Tuning a minibinder against an Arthrobacter DUF6314 protein

The target is a DUF6314 domain-containing protein from Arthrobacter, possibly just one domain of it: MDETAPGSLGVEDPIAFLTGVWWTERRLLDRASGISGTFSGLTTFTPDSDGLAWVEEGTACWPHFQAPASRTYRVSAVGATMIVRFPDQRVLCRLDLRSGQAQDVHGCPLDTYRVAFHIRAADAIEYSWDVTGPAKDHFLSTRLTRLR

The starting design is a 93-residue minibinder: MRVVIVDEDDKNYLEKAKEELLKNATEEEKEAIEEYIDELSKLPLEEIKKQYLGKFMTGPGEGEDSELHLSVDEIIEDGKKKLVFALMPRSLI

Predicted complex (target, then binder):
């Protein structure tokens, strides 16, 4: 399906589309405690021989503390489907970007991670993670704005 | 996540932080808390501040991929210095 919903941009080549540097704003809600936090910084998708290195670097802010935070993933593609992996190569999710919107579920033994990924425009991505488990109950909402 | 605030000038600040972090902790959380607090207990407060203030501690052998991380920060509340310990799942970092 190549049909794009209003306010969405379909992408046929995830590697080419993502490559670059994006300003990152994230809101984090820990539903178990009711405490909210933010993250702001940069997300960089850098091509290499196997796809993209997805690197986030910035500052996490919570009530009463803040700290530098970073996160790394790997991205490869099969057609319009981006495959996101942890650094150890385990698959985190598969997202078909042809319509500009995709969802997936990643199951760990005890936890469930639900991702919704939305390409709003050539320079705007929004995505969320909804995480539930015995010790986890939180929601992360991220907005990426292309810088280059 | 678990957040604990203790007085910086309390000689027992680490033990108090440990006790509070362990309240209702899962077995996985308990293991991580014990490990991180043990690591900090080997250092005087000034070294803890030099090495860890405003940073996330990572587990041995897994580094950034550790499921749980401990942060240490310093705030001023009513003119008093306090330490903030937060046990964070990786998904919130």

The site lies mostly on the target's β-strands. Target Trp62, Phe65, Ala67 and Ala69 form a largely nonpolar patch, which the binder covers with two strands and nearby loops. The binder's C-terminal tail reaches target Arg71 and His138. All structures and binding changes here come from a computational model's assessment of each variant, not from measurement.

The first step combines glutamate 67 to serine with isoleucine 93 to threonine. Binder Glu67, in a loop, forms a salt bridge with target Lys136 but also sits near the like-charged Asp111. The binder's terminal Ile93 rests against target Ala69 and hydrogen-bonds through its backbone to Arg71. The pair ranks worse than the start, which remains the current lead. The variant cannot be placed reliably on the target, so there are no contacts to show which mutation is responsible.

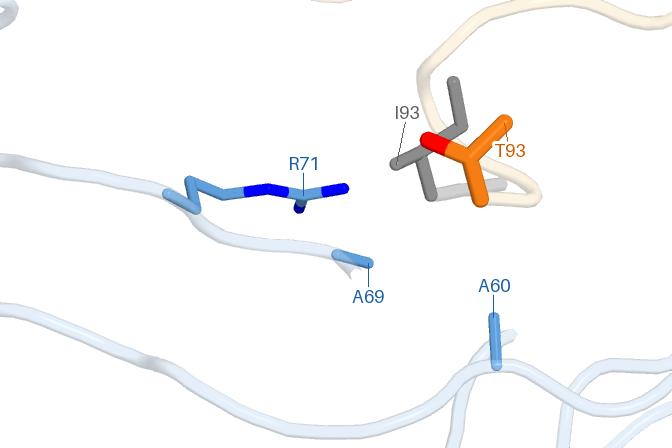
Isoleucine 93 to threonine near target Ala60, Ala69 and Arg71, with the old side chain gray, the new one orange and target residues blue. Dashes in these pictures mark polar contacts in a single prediction; the text counts only contacts that most of the models share.

Next come histidine 69 to leucine and serine 71 to valine, both on the binder's second strand. His69 has no consistent target contact, while Ser71 lies against target Phe65. Predicted affinity is far higher, and this becomes the current lead. Val71 still meets Phe65, now joined by binder Met1, and binder Ser91 gains contact with target Tyr113. Valine favors strands and offers an aromatic ring a nonpolar surface, which may explain the gain. Leu69 finds no regular partner but could help the fold, so neither mutation gets sole credit.

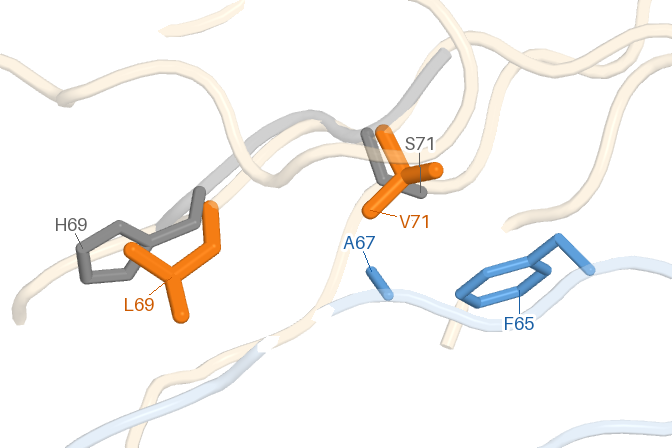
Serine 71 to valine and histidine 69 to leucine, with target Phe65 and Ala67.

Lysine 55 to glycine changes a loop residue that only grazes target Ala67 and Pro68. The variant scores below the current lead. Gly55 brushes just Pro68, and neighboring binder Phe56 loses target Ala67. Glycine may leave the loop too flexible to hold that ring in place.

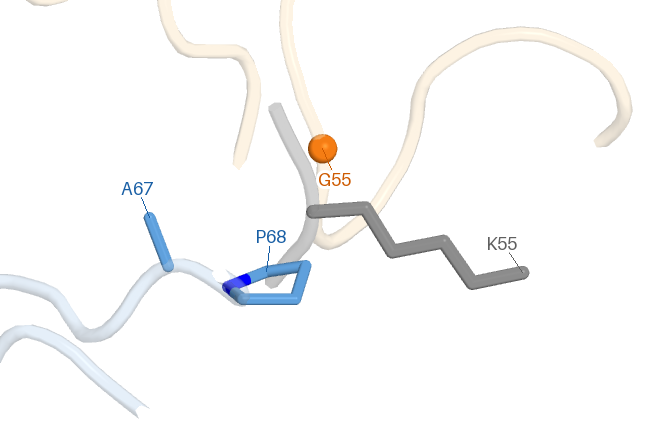
Lysine 55 to glycine beside target Ala67 and Pro68.

Aspartate 65 to lysine is paired with isoleucine 93 to valine. In the current lead, the binder's loop residue Asp65 has no lasting contact, and the Ile93 backbone bonds to target Arg26. The predicted effect is negative. Lys65 finds no partner either, the Val93 backbone bonds to target Arg71 instead, and binder Ser91 loses target Tyr113. Either the charge reversal or a shifted tail could be the cause.

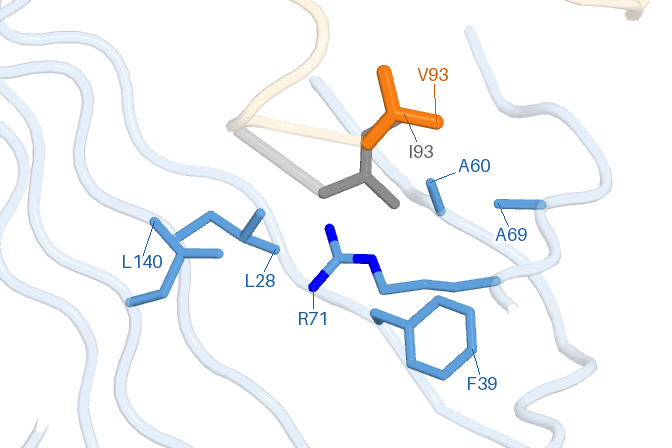
Isoleucine 93 to valine among target Leu28, Ala69, Arg71 and Leu140.

Valine 71 to tyrosine puts a large ring at a strand position facing target Phe65. It is predicted to be harmful. Tyr71 touches target Phe65 and Ala67 and hydrogen-bonds to the Gln66 backbone, but binder Asp73 loses Phe65, and binder Arg90 loses its backbone bond to target Arg71. The ring seems to make its contacts at the expense of other residues.

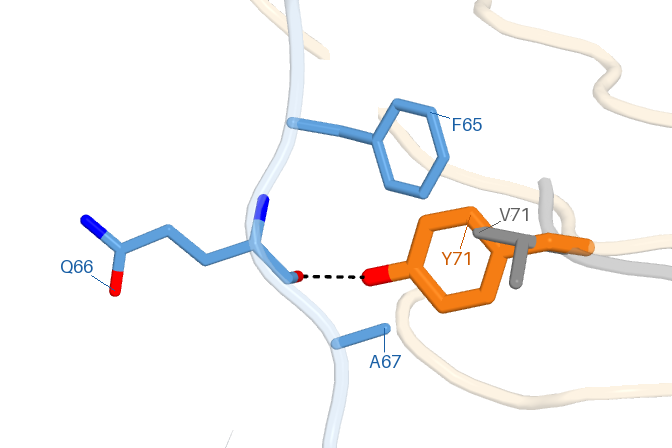
Valine 71 to tyrosine with target Phe65, Gln66 and Ala67.

Glycine 54 to histidine comes with isoleucine 93 to tryptophan. Binder Gly54, in a loop, skims target Gln66, Ala67 and Pro68, while Ile93 has its backbone bond to target Arg26. Predicted affinity is lower. His54 remains peripheral, and Trp93 settles on target Ala67 and Ala69. Binder Asp65 gains a salt bridge with target Arg90, but binder Phe56 loses Ala67, and binder Met1 and Met88 lose target Phe65. The indole may be crowding an already occupied patch.

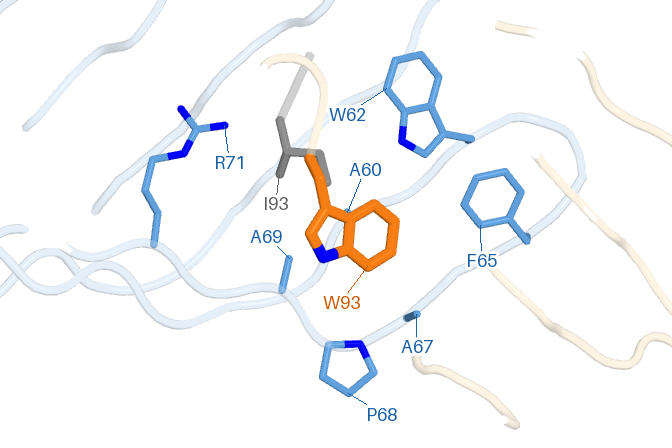
Isoleucine 93 to tryptophan near target Trp62, Phe65, Ala67 and Ala69.

The same two residues, with the same starting contacts, now change as glycine 54 to methionine and isoleucine 93 to aspartate. This variant ranks far worse, and its modelled position is too uncertain to interpret. An added charge near nonpolar target residues could be costly, as could losing glycine's backbone freedom.

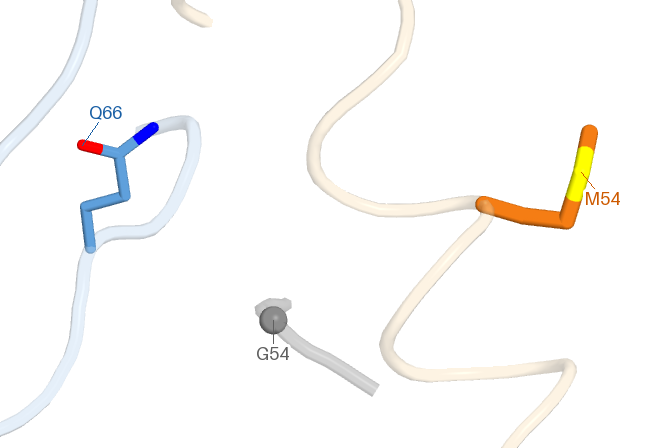
Glycine 54 to methionine near target Gln66, with the variant laid onto the earlier design's pose.

Lysine 11 to proline alters a binder loop residue with no persistent target contact. The mutation is predicted to be helpful and joins the current lead. Pro11 also stays off the target, though binder Phe56 regains a contact with target Phe65 that it had at the start. Proline restricts the backbone, so the benefit may come indirectly from a stiffer loop.

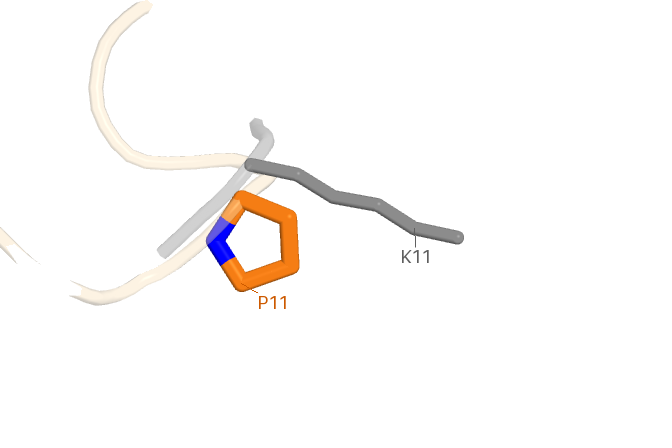
Lysine 11 to proline, with no target residue close enough to draw.

Glycine 59 to serine falls in the loop following binder Phe56, again at a position without a regular target partner. It scores above the current lead and is carried forward. Ser59 does not engage the target itself, but binder Glu64 now lies against target Arg71, and binder Asp65 hydrogen-bonds to target His106. Replacing glycine plausibly steadies the loop that presents these acids.

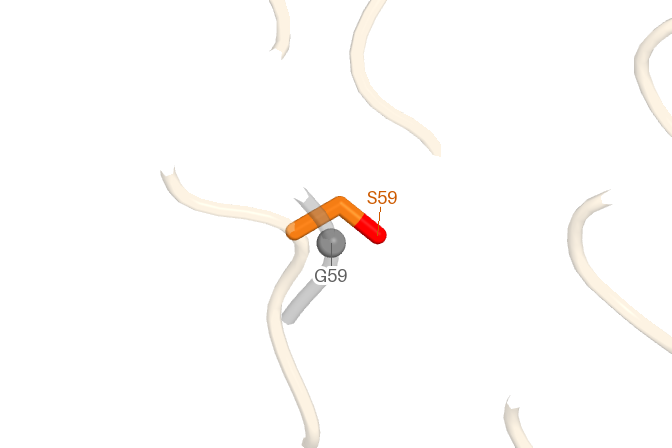
Glycine 59 to serine, with no target residue within drawing range.

The following step combines methionine 88 to leucine with arginine 90 to lysine. Binder Met88, on the third strand, touches target Phe65. Binder Arg90 hydrogen-bonds to the backbone of target Ser70 and uses its own backbone to bond to target Arg71. Predicted affinity is about the same, so the current lead stays. Leu88 leans on target Trp62 instead, and Lys90 preserves the hydrogen bonds. Both replacements conserve the original chemistry, which probably explains the tolerance.

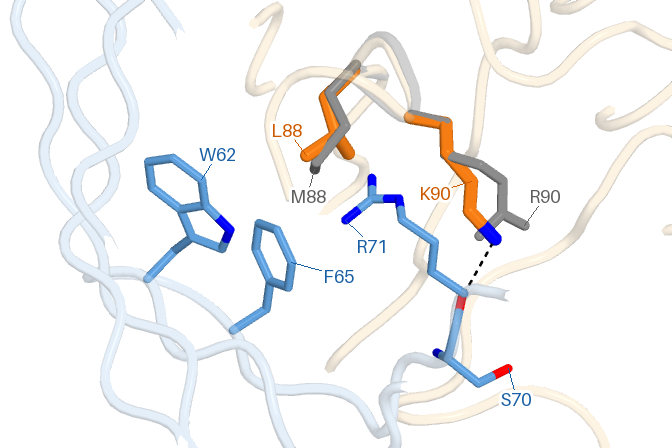
Arginine 90 to lysine and methionine 88 to leucine, with target Trp62, Phe65, Ser70 and Arg71.

Glutamate 64 to aspartate shortens a loop side chain that lies against target Arg71, Tyr73 and Phe86 and forms a salt bridge with that arginine. The result ranks worse. Asp64 keeps Phe86 but pairs with target Arg90, while binder Asp65 switches to Arg71 and gives up its bonds to target Arg90, His106 and Tyr113. The acids trade partners, suggesting that reach matters as well as charge.

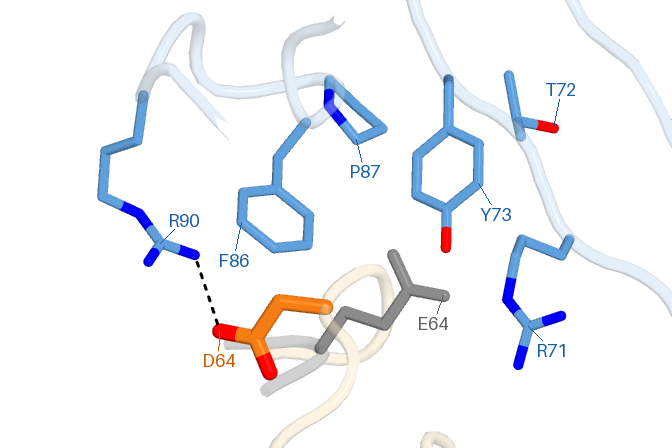
Glutamate 64 to aspartate with target Arg71, Tyr73, Phe86 and Arg90.

Phenylalanine 56 to asparagine is tried with aspartate 65 to glutamate. Binder Phe56 covers target Ala60, Phe65, Ala67 and Ala69. Binder Asp65 now nestles against target Phe86, Cys108 and Tyr113, pairs with target Arg90, hydrogen-bonds to His106, and bonds through its backbone to Tyr113 and Lys136. The predicted effect is strongly negative. Asn56 retains only Ala69 and adds a hydrogen bond to target Ser70, while Glu65 loses the salt bridge and the His106 bond, among other contacts. Reduced nonpolar coverage and an overlong acid may both contribute.

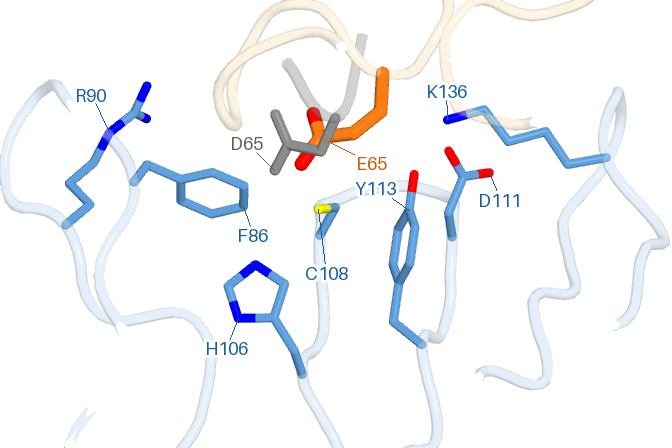
Aspartate 65 to glutamate among target Arg90, His106, Cys108, Tyr113 and Lys136.

Phenylalanine 56 to tyrosine adds a hydroxyl to the ring covering that alanine-rich patch. Predicted affinity is far lower. Tyr56 holds target Ala67 and Ala69 but loses Ala60 and Phe65. The likely reason is a snug nonpolar site with little room for a hydroxyl and no partner to repay the cost of burying it.

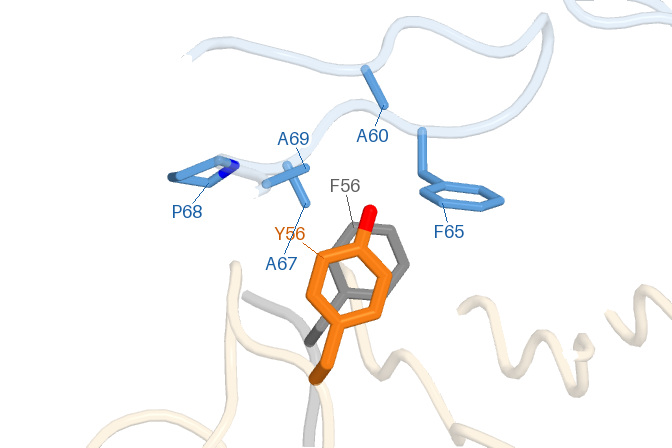
Phenylalanine 56 to tyrosine with target Ala60, Phe65, Ala67 and Ala69.

Glutamate 64 to leucine removes the charge from the side chain spanning target Arg71, Tyr73 and Phe86. It scores far below the current lead. Leu64 makes no sustained contact, and binder Asp65 loses its backbone bond to target Tyr113. Despite the aromatic neighbors, a branched hydrophobe apparently cannot substitute for the salt bridge.

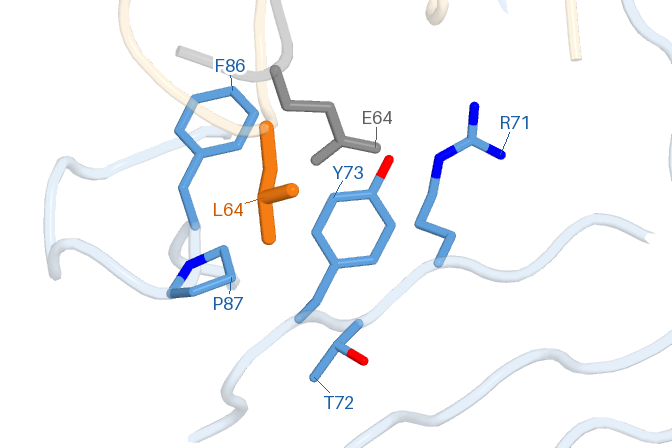
Glutamate 64 to leucine near target Arg71, Tyr73 and Phe86.

Glutamate 64 to methionine offers those same target residues a long, unbranched, neutral side chain. This is predicted to be harmful, though less so than leucine. Met64 moves to target Arg90, binder Asp65 pairs with target Arg71, and binder Phe56 loses target Phe65 and Ala69. Flexibility may salvage some packing, but length without charge seems insufficient.

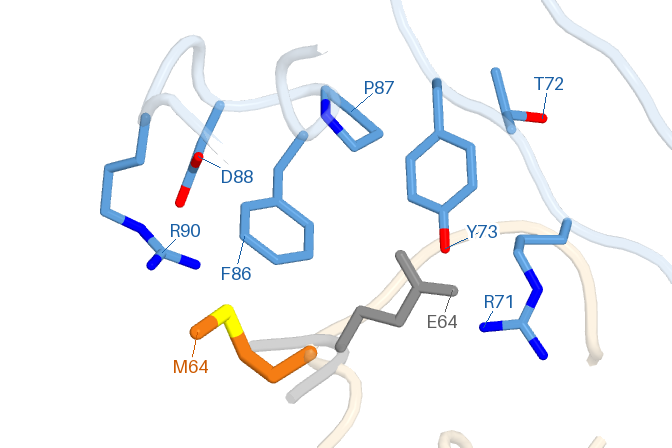
Glutamate 64 to methionine with target Arg71, Tyr73, Phe86 and Arg90.

Glutamate 35 to lysine accompanies valine 71 to alanine. Binder Glu35 is on the second helix, with no stable target contact, and Val71 rests on target Phe65. The pair ranks worse. Lys35 stays uninvolved and Ala71 still reaches Phe65, but binder Glu64 loses its salt bridge to target Arg71. Alanine probably covers the ring less well, although the charge reversal could also matter.

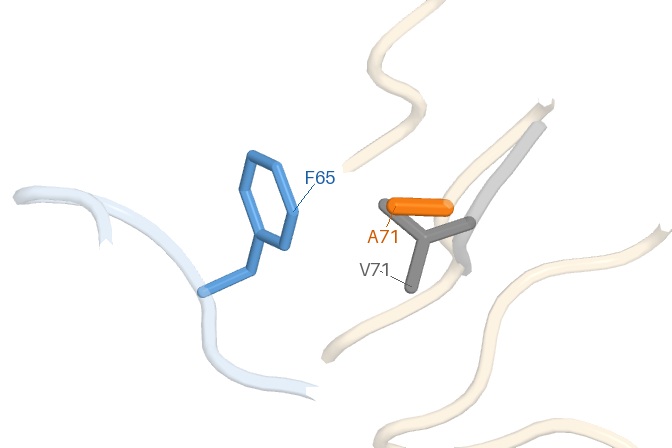
Valine 71 to alanine beside target Phe65.

Glutamate 64 to aspartate returns, now with isoleucine 93 to leucine. In the current lead, Glu64 pairs with target Arg71, and the Ile93 backbone bonds to target Arg26 and Arg71. Predicted affinity is lower. Leu93 keeps those bonds and adds contact with target Ala69, but Asp64 again turns to target Arg90, and binder Asp65 loses target His106 and Tyr113. Since the shorter acid is unfavorable alone, it could account for this result.

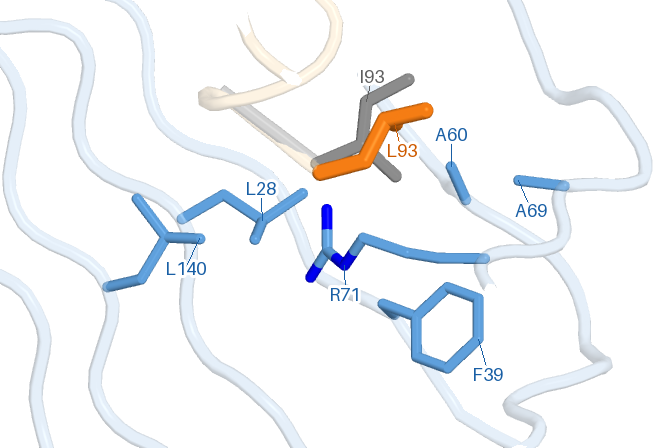
Isoleucine 93 to leucine among target Leu28, Ala69, Arg71 and Leu140.

Aspartate 65 to threonine replaces the acid that links the binder's loop to target Arg90, His106, Tyr113 and their neighbors. The predicted effect is negative. Thr65 has no dependable contact, and binder Glu64 also lets go of target Arg71 and Phe86. The adjacent acids appear to hold each other in position.

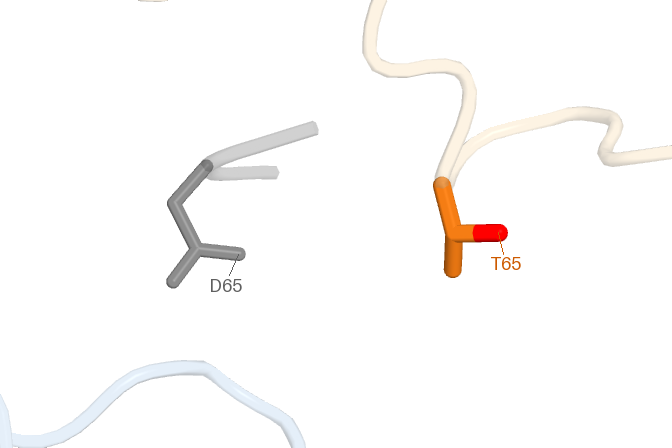
Aspartate 65 to threonine, with the old binder laid onto the new pose and no target residue close enough to draw.

The best design overall carries lysine 11 to proline, glycine 59 to serine, histidine 69 to leucine and serine 71 to valine. It ranks far better than the start, and its interface is predicted with confidence.

Its sequence is: MRVVIVDEDDPNYLEKAKEELLKNATEEEKEAIEEYIDELSKLPLEEIKKQYLGKFMTSPGEGEDSELLLVVDEIIEDGKKKLVFALMPRSLI

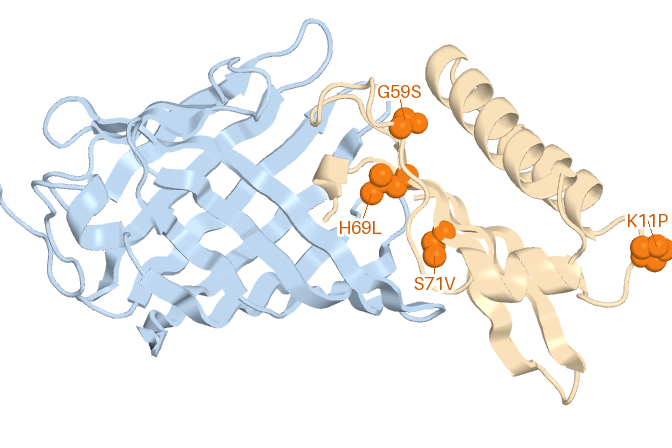
The whole final complex, with the target pale blue, the binder pale orange and side chains that differ from the start as orange spheres.

The predictions favor closely fitted nonpolar coverage of target Phe65 and the nearby alanines. On the binder, that means phenylalanine at 56, where even tyrosine is very costly, and a compact hydrophobe such as valine at 71, supported by Ala86 and Met88. They also favor glutamate at binder 64, facing target Arg71, and aspartate at binder 65, facing target Arg90 and His106. Shortening the first acid or neutralizing either lowers predicted affinity.

The binder's tail contributes hydrogen bonds to target Arg26, Arg71 and His138. Leucine at binder 88 with lysine at 90 is predicted to be harmless. Isoleucine remains the safest choice at 93, although it is never changed alone. Away from direct contact, the predictions favor loop residues that restrict the backbone, such as binder Pro11 and Ser59. They argue against glycine at 55, extra bulk at 71 and polar groups on the patch that Phe56 covers.